User: The target is a DUF4178 domain-containing protein from Micromonosporaceae.

Target sequence: MDMLIGCRLAAVTRLAWHWPGDPVDLTTGPVHLVVDDGRGLLFDGRSDWSLTIVPTDPGDEGWRSAYDYGYDGGRWVGRDASGEEPFASVIAGVLSGWNPEHDEVGQLVGGTLHVGDRAVRLGLWEGEVISYAAGRG

Starting binder sequence: MLSKERKRRLPALPKFVMRIYREIVEEYPGISEEDAIERVEERLEPIFDPEELRDFFRELRSR

Folding the sequences together gives this model.
């Protein structure tokens, strides 16, 4: 996280699990942030409902392989989420901070990403990443 | 074979099982797929029948 502070947020990709015949759920799922030099961070849930944050190298799409599976017609669908709230409000802004949130046993469960004078809170709902605009703080 | 009711719960199931599988592979780099699946089965035994998990992994690989 700290090595991306000062970089400009360039793109956001989200993944959603999709069953044929259902709409894509735009409110939950992994979040991949990319800054202007191509470095990224992948936010996802672990089986114990903690948050994992994995750095990704410029131009390396290898992180996608973790989602390259399907079951009974369902599969992950990736999309550009740069134009979706809450990320649309912060795209092209400068990453200025990250304030992690831990539960009572010390597990990482979320945090607030500061971008310019705005913020996005990332959290978990039943082990899936959720996101929303946070107050200035 | 999974019932229709269990299939309706499956949006969480493939993600949960695959998260555990990946976590096992992270813990034991170089583990064979078969050994990793056996560890998933052991960890999930009281929750899921081992044959259901074997069918699940079979379907995932064939996708």

Advisor: All structures and binding outcomes here are computed, and none has been checked by experiment.

User: Do the binder replacements R19E and R63Q improve predicted binding?

Advisor: No, predicted binding is worse. In the reference, currently the starting design, Arg19 on helix 1 forms salt bridges with the target's Asp44 and Glu128 and hydrogen bonds to its Gly45 and Gly127 backbone. Glutamate probably repels those acids, though the loss of Arg63, near the target's Arg75, may also matter. The mutant has no reliable placement.

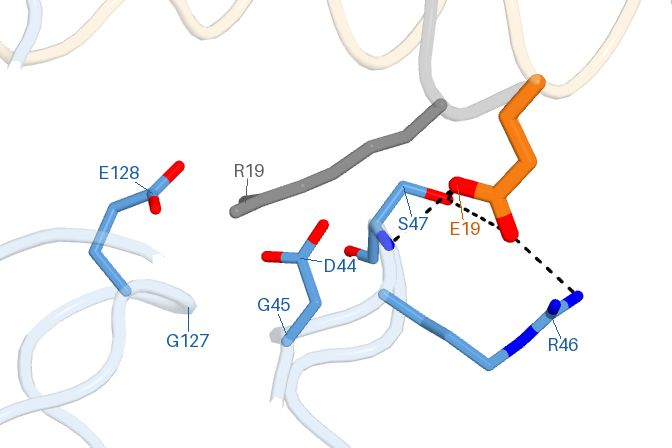
R19E by target Asp44, Gly45, Gly127 and Glu128, with the old side chain gray, the new one orange and target residues blue. Here and below, any dashes link polar atoms that lie close in one sampled model; a bond that most other predictions lack is treated as absent in the text.

User: Tell me if P11L with E59N compromises binding.

Advisor: No, predicted binding is about the same. Leu11 touches the target's Trp17 as well as Trp19, and binder Lys7 and Arg22 gain salt bridges to target Asp22 and Asp44. On helix 3, Asn59 gives up a hydrogen bond to the target's Asp72 backbone and only grazes Tyr71. Gains and losses may cancel.

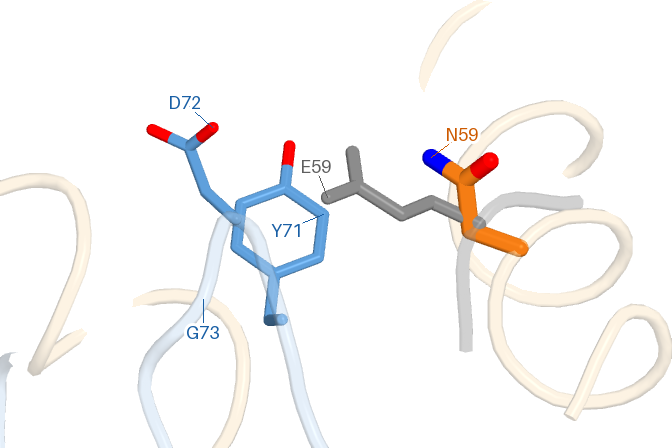
E59N beside target Tyr71 and Asp72.

User: Is the M18E and R19E mutant predicted to strengthen or weaken binding?

Advisor: It is predicted to weaken it, and its position is uncertain. The binder loses both Met18, which rests against target Tyr69, and the Arg19 salt bridges. Adjacent carboxylates seem ill suited to an aromatic and acidic surface.

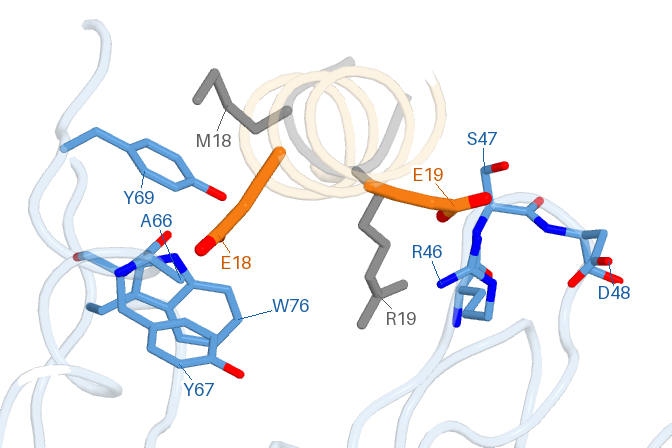
M18E and R19E laid onto the reference pose, near target Arg46, Ser47 and Tyr69.

User: Is binding lower or higher after M18L and R63Y?

Advisor: Much lower in the prediction, with no dependable binding arrangement. Leucine is hydrophobic but branched, and may fit target Tyr69 less well than flexible methionine. Tyr63 also puts a bulky ring at the binder's end, so the cause is unresolved.

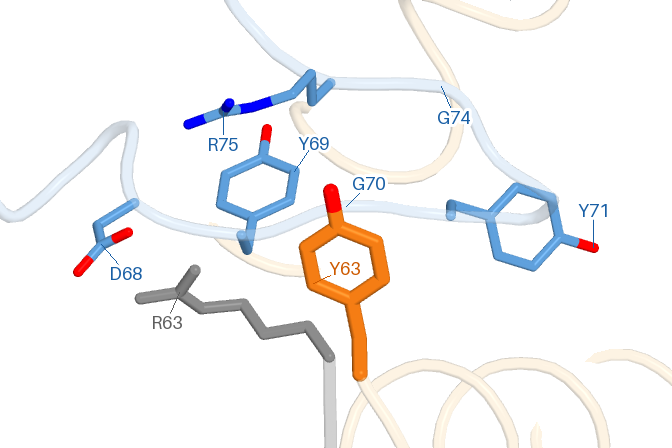
R63Y near target Asp68, Tyr69 and Arg75.

User: Could K15F with E59W give the binder a tighter hold?

Advisor: No, the modelled hold stays similar, although the binder shifts. Phe15 keeps the lysine's contacts with target Trp17, Trp76 and Glu128 but loses the salt bridge. Trp59 lies against target Tyr69 and Gly70 instead of Tyr71. Binder Arg9 and Leu10 gain contacts while Pro14, Arg22 and Leu60 lose some, which looks like an even trade.

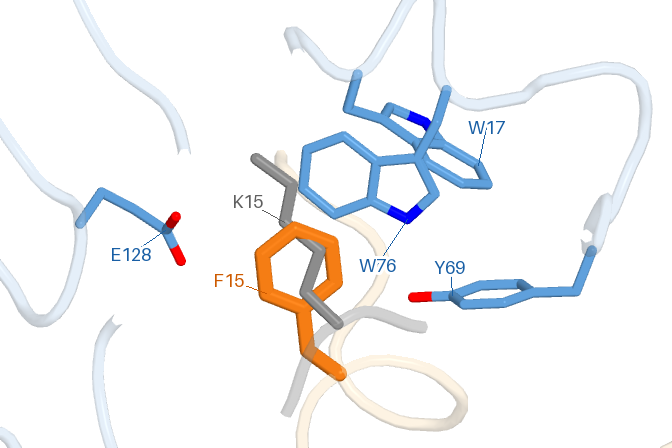
K15F among target Trp17, Trp76 and Glu128.

User: Does binding survive M18D and R63Y intact?

Advisor: No, it is predicted to weaken, and the mutant cannot be placed with confidence. Short, charged aspartate is a poor substitute for methionine against target Tyr69, but Tyr63 is present again and could share the blame.

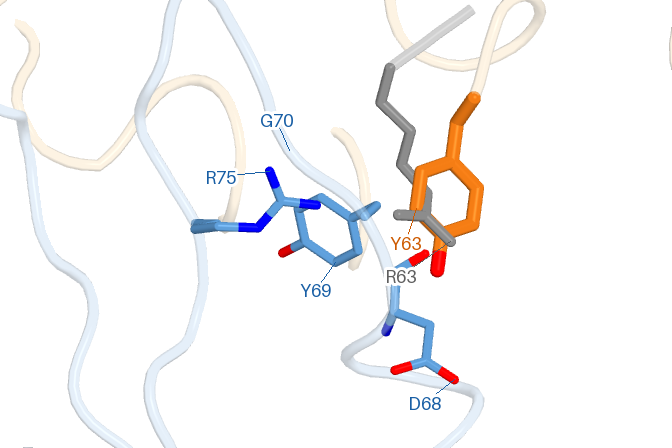
R63Y near target Asp68, Gly70 and Arg75.

User: Does P11A make the binder bind better?

Advisor: Yes, predicted binding rises greatly, and this mutant becomes the reference. Pro11 touches target Trp19, whereas Ala11 sits against Trp17. Binder Lys7 now meets target Trp19 and pairs with Asp22, while Arg8 pairs with target Glu126. A small, helix-friendly residue may let this end of helix 1 settle closer. The earlier Leu11 mutant also lacks proline yet brings no gain, so size may matter, though E59N clouds that comparison.

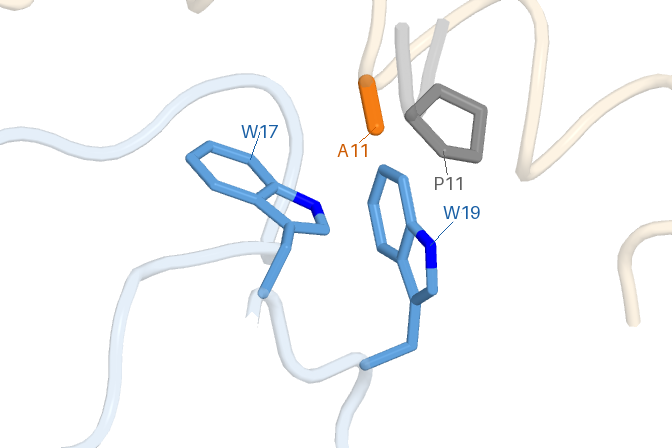
P11A beside target Trp17 and Trp19.

User: Tell me if M18V compromises binding.

Advisor: Yes, predicted binding is compromised. Val18 still touches target Tyr69, but the reference's contacts from binder Arg22 to target Asp44 and from binder Phe56 to Tyr69 disappear. This isolated replacement suggests that methionine's length and flexibility help seat its neighbours.

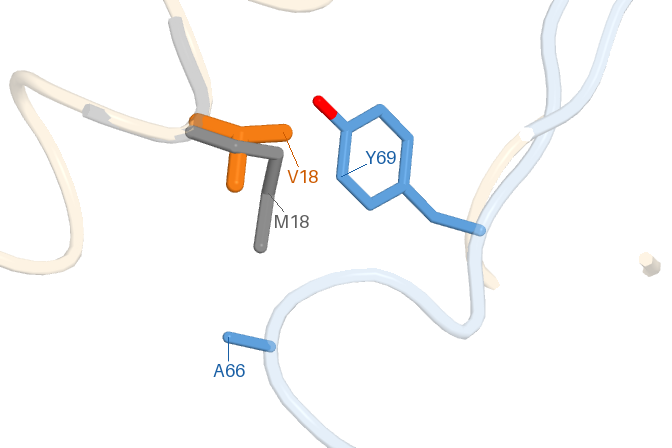
M18V near target Ala66 and Tyr69.

User: Is R19E alone predicted to strengthen or weaken binding?

Advisor: It is predicted to weaken it severely, leaving no credible docked arrangement. Reversing this charge is therefore enough by itself. Glutamate presumably repels target Asp44 and Glu128, and it cannot donate arginine's hydrogen bonds to the target backbone.

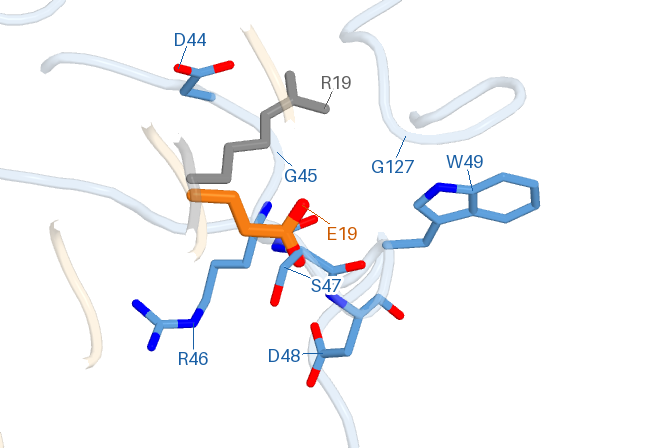
R19E laid onto the reference pose, near target Asp44, Gly45 and Gly127.

User: Is binding lower or higher after E23R and E59R?

Advisor: Far lower in the model, which finds no convincing placement. Binder Glu23 forms a salt bridge with target Arg46 and hydrogen bonds to the side chain and backbone of Ser47. Arginine there would face a like charge, a plausible cause, although position 59, against target Tyr71, changes too.

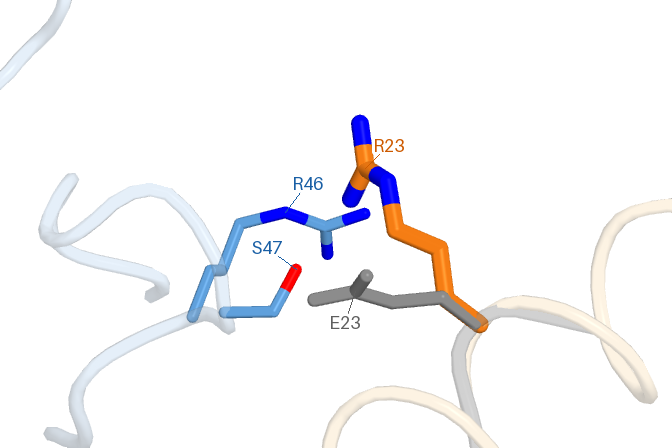
E23R laid onto the reference pose, beside target Arg46 and Ser47.

User: Could P14V with P46G tighten the hold?

Advisor: Yes, the predicted hold is tighter, and both replacements enter the reference. Val14 keeps proline's contacts with target Trp17, Tyr69 and Tyr71, while binder loop position 46 has no lasting target contact before or after. Binder Leu10 gains target Tyr71, but Arg19 and Arg22 lose hydrogen bonds to the target backbone and Phe56 leaves Tyr69. These contacts don't explain the gain, which could come from either replacement.

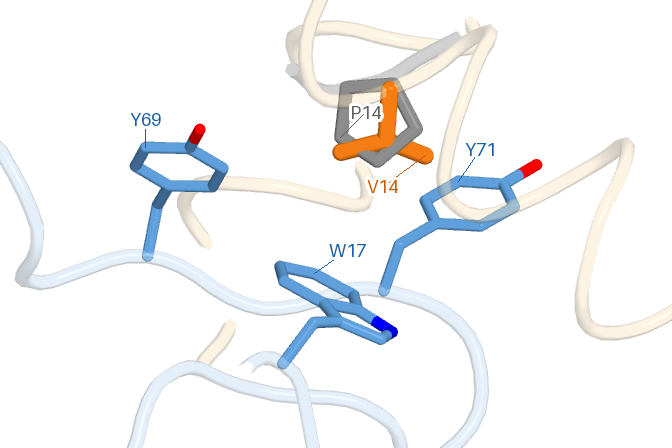
P14V among target Trp17, Tyr69 and Tyr71.

User: Does binding survive L10F and E23Q intact?

Advisor: No, it weakens sharply in the prediction. Phe10 keeps leucine's contacts with target Trp19 and Tyr71. Neutral Gln23, however, loses target Arg46 and only brushes Ser47, and binder Glu26 loses its own salt bridge to Arg46. The missing charge is the likelier cause, though the larger ring may contribute.

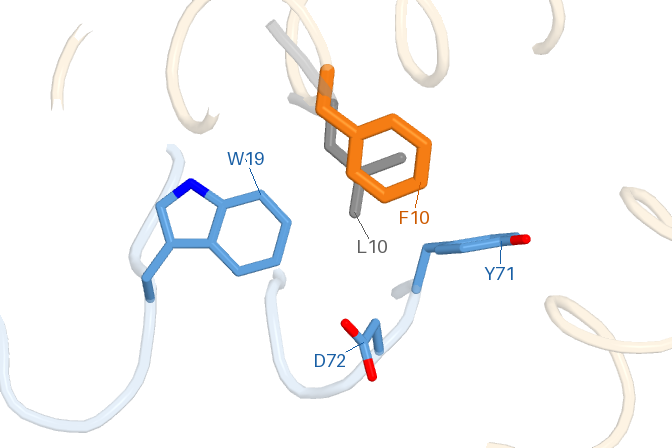
L10F near target Trp19, Tyr71 and Asp72.

User: Do K15P and E26K improve binding?

Advisor: No, predicted binding is much worse. Pro15 still touches target Trp17 and Trp76 but loses Glu128, and may distort helix 1. Lys26 cannot pair with target Arg46 as glutamate does, and binder Glu23 lets go of Arg46 too. Since the Phe15 mutant manages without the Glu128 salt bridge, backbone strain or the loss of Arg46 seems more important.

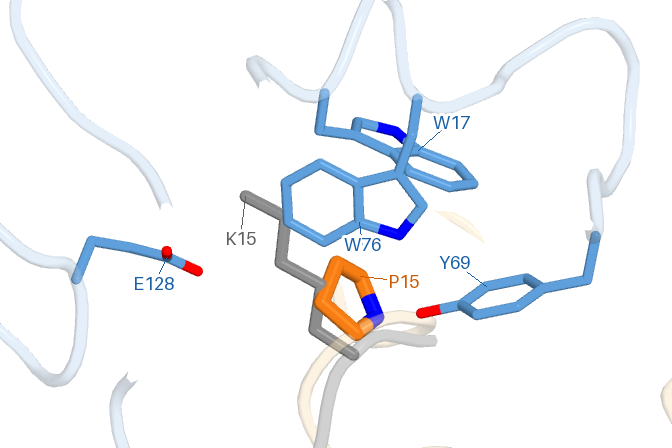
K15P among target Trp17, Trp76 and Glu128.

User: Tell me if R8K compromises binding.

Advisor: No, predicted binding is intact and about level, so the reference stands. Arg8 makes only glancing contact with target Glu126 in the current reference, while Lys8 forms a salt bridge. Either positive residue appears adequate here.

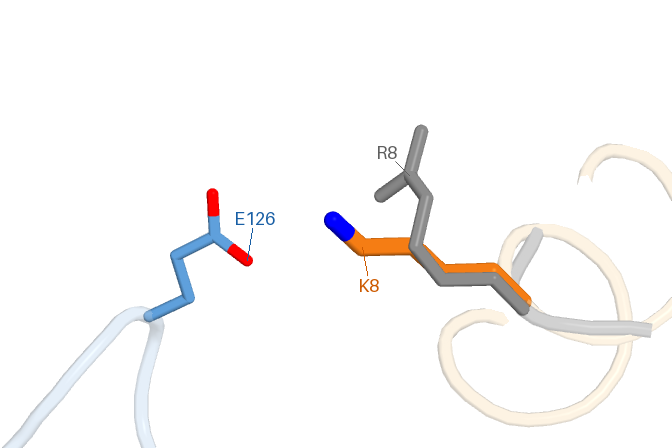
R8K beside target Glu126.

User: Is the L10Y and R22Q mutant predicted to strengthen or weaken binding?

Advisor: It is predicted to weaken it. Tyr10 keeps target Trp19 and Tyr71 and adds a hydrogen bond to the latter. Gln22 trades arginine's salt bridge with target Asp44 for a hydrogen bond to the Ala66 backbone. Binder Lys7 and Arg19 also gain hydrogen bonds, but these apparently cannot offset the lost charge pair or the extra bulk at position 10.

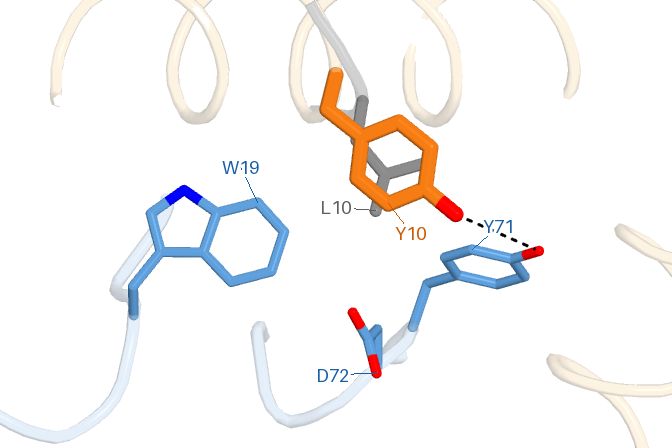
L10Y near target Trp19, Tyr71 and Asp72.

User: Is binding lower or higher after V14L and R22V?

Advisor: It is predicted to be much lower. Leu14 keeps target Trp17 and Tyr71 but loses Tyr69, and Val22 touches target Ala66 without pairing with Asp44. Binder Arg19 does regain its hydrogen bond to target Gly127. Both mutants lacking Arg22 fare worse, hinting that its charge matters, but leucine may also fit poorly among the rings.

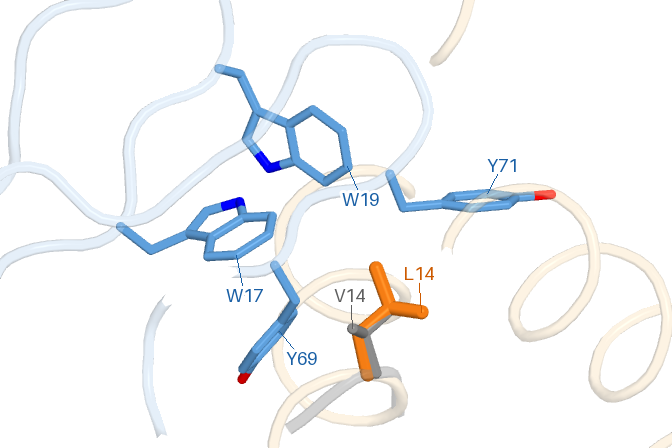
V14L among target Trp17, Tyr69 and Tyr71.

User: Could I20F with R63K give a tighter hold?

Advisor: No, the computed hold stays similar. Phe20 rests against target Ser47 just as isoleucine does, and Lys63 drops arginine's faint contact with target Arg75. Neither seems to change much at the interface.

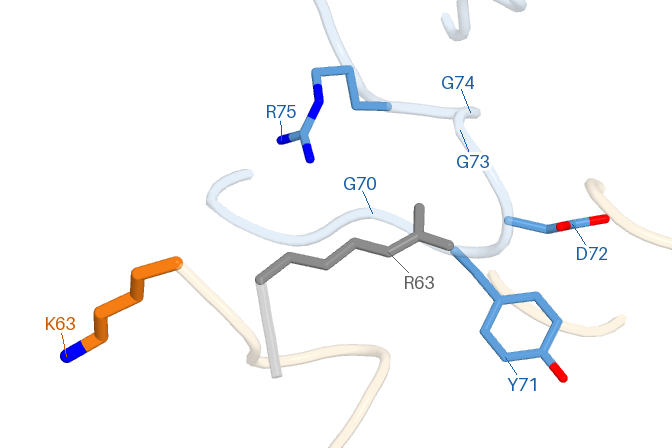
R63K near target Asp72 and Arg75.

User: Does binding survive A12M and E59R intact?

Advisor: Yes, predicted binding improves, and both replacements are kept. Met12 lightly touches target Trp49 and Glu126, where alanine has no steady contact. Arg59 stays against target Tyr71, adds a hydrogen bond to it, and turns glutamate's like-charge encounter with Asp72 into a salt bridge. That is a plausible source of the gain, though Met12 may help. It also points to E23R as the problem in the earlier mutant containing E59R.

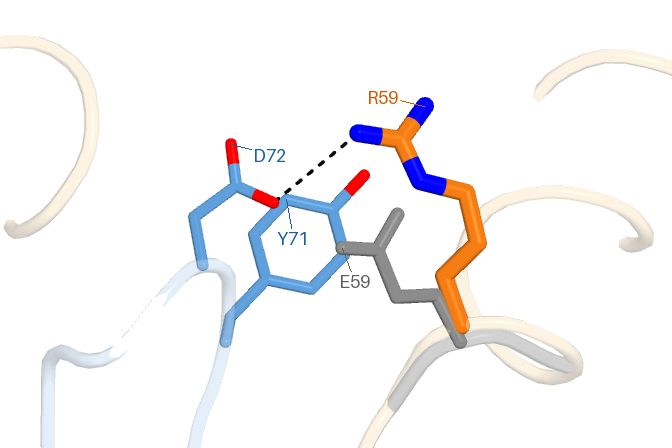
E59R beside target Tyr71 and Asp72.

User: Which design is best overall, and what does this target want?

Advisor: The best carries P11A, A12M, P14V, P46G and E59R. It is predicted to bind far better than the start, with a confidently modelled interface.

Final binder sequence: MLSKERKRRLAMLVKFVMRIYREIVEEYPGISEEDAIERVEERLEGIFDPEELRDFFRRLRSR

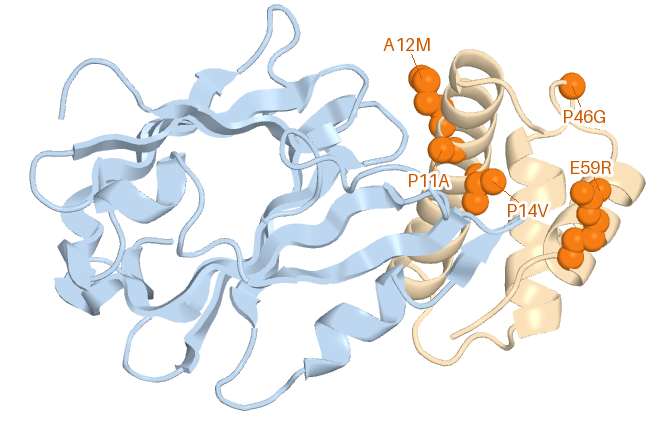
The final complex, with the target pale blue, the binder pale orange and side chains that differ from the start as orange spheres.

The predictions favor matched charges along helix 1. Binder Arg19 pairs with target Asp44 and Glu128, supported by Arg22 and Lys15, while Glu23 and Glu26 hold target Arg46. Nearer the start of the helix, binder Lys7 meets target Asp22, and either arginine or lysine at position 8 serves Glu126.

Against the target's aromatic Trp17, Trp19, Tyr69 and Tyr71, they favor modest or flexible nonpolar side chains: binder Leu10, Ala11, Val14 and Met18. Ala11 gives the clearest isolated gain. On helix 3, binder Phe56 rests on target Tyr71, and Arg59 appears to suit both Tyr71 and Asp72.

The clearest things to avoid in the binder are glutamate at 19, valine at 18 and proline at 11. On evidence from paired replacements only, the predictions also disfavor removing the charges at 22, 23 or 26, proline at 15, and larger side chains at 10 or 14.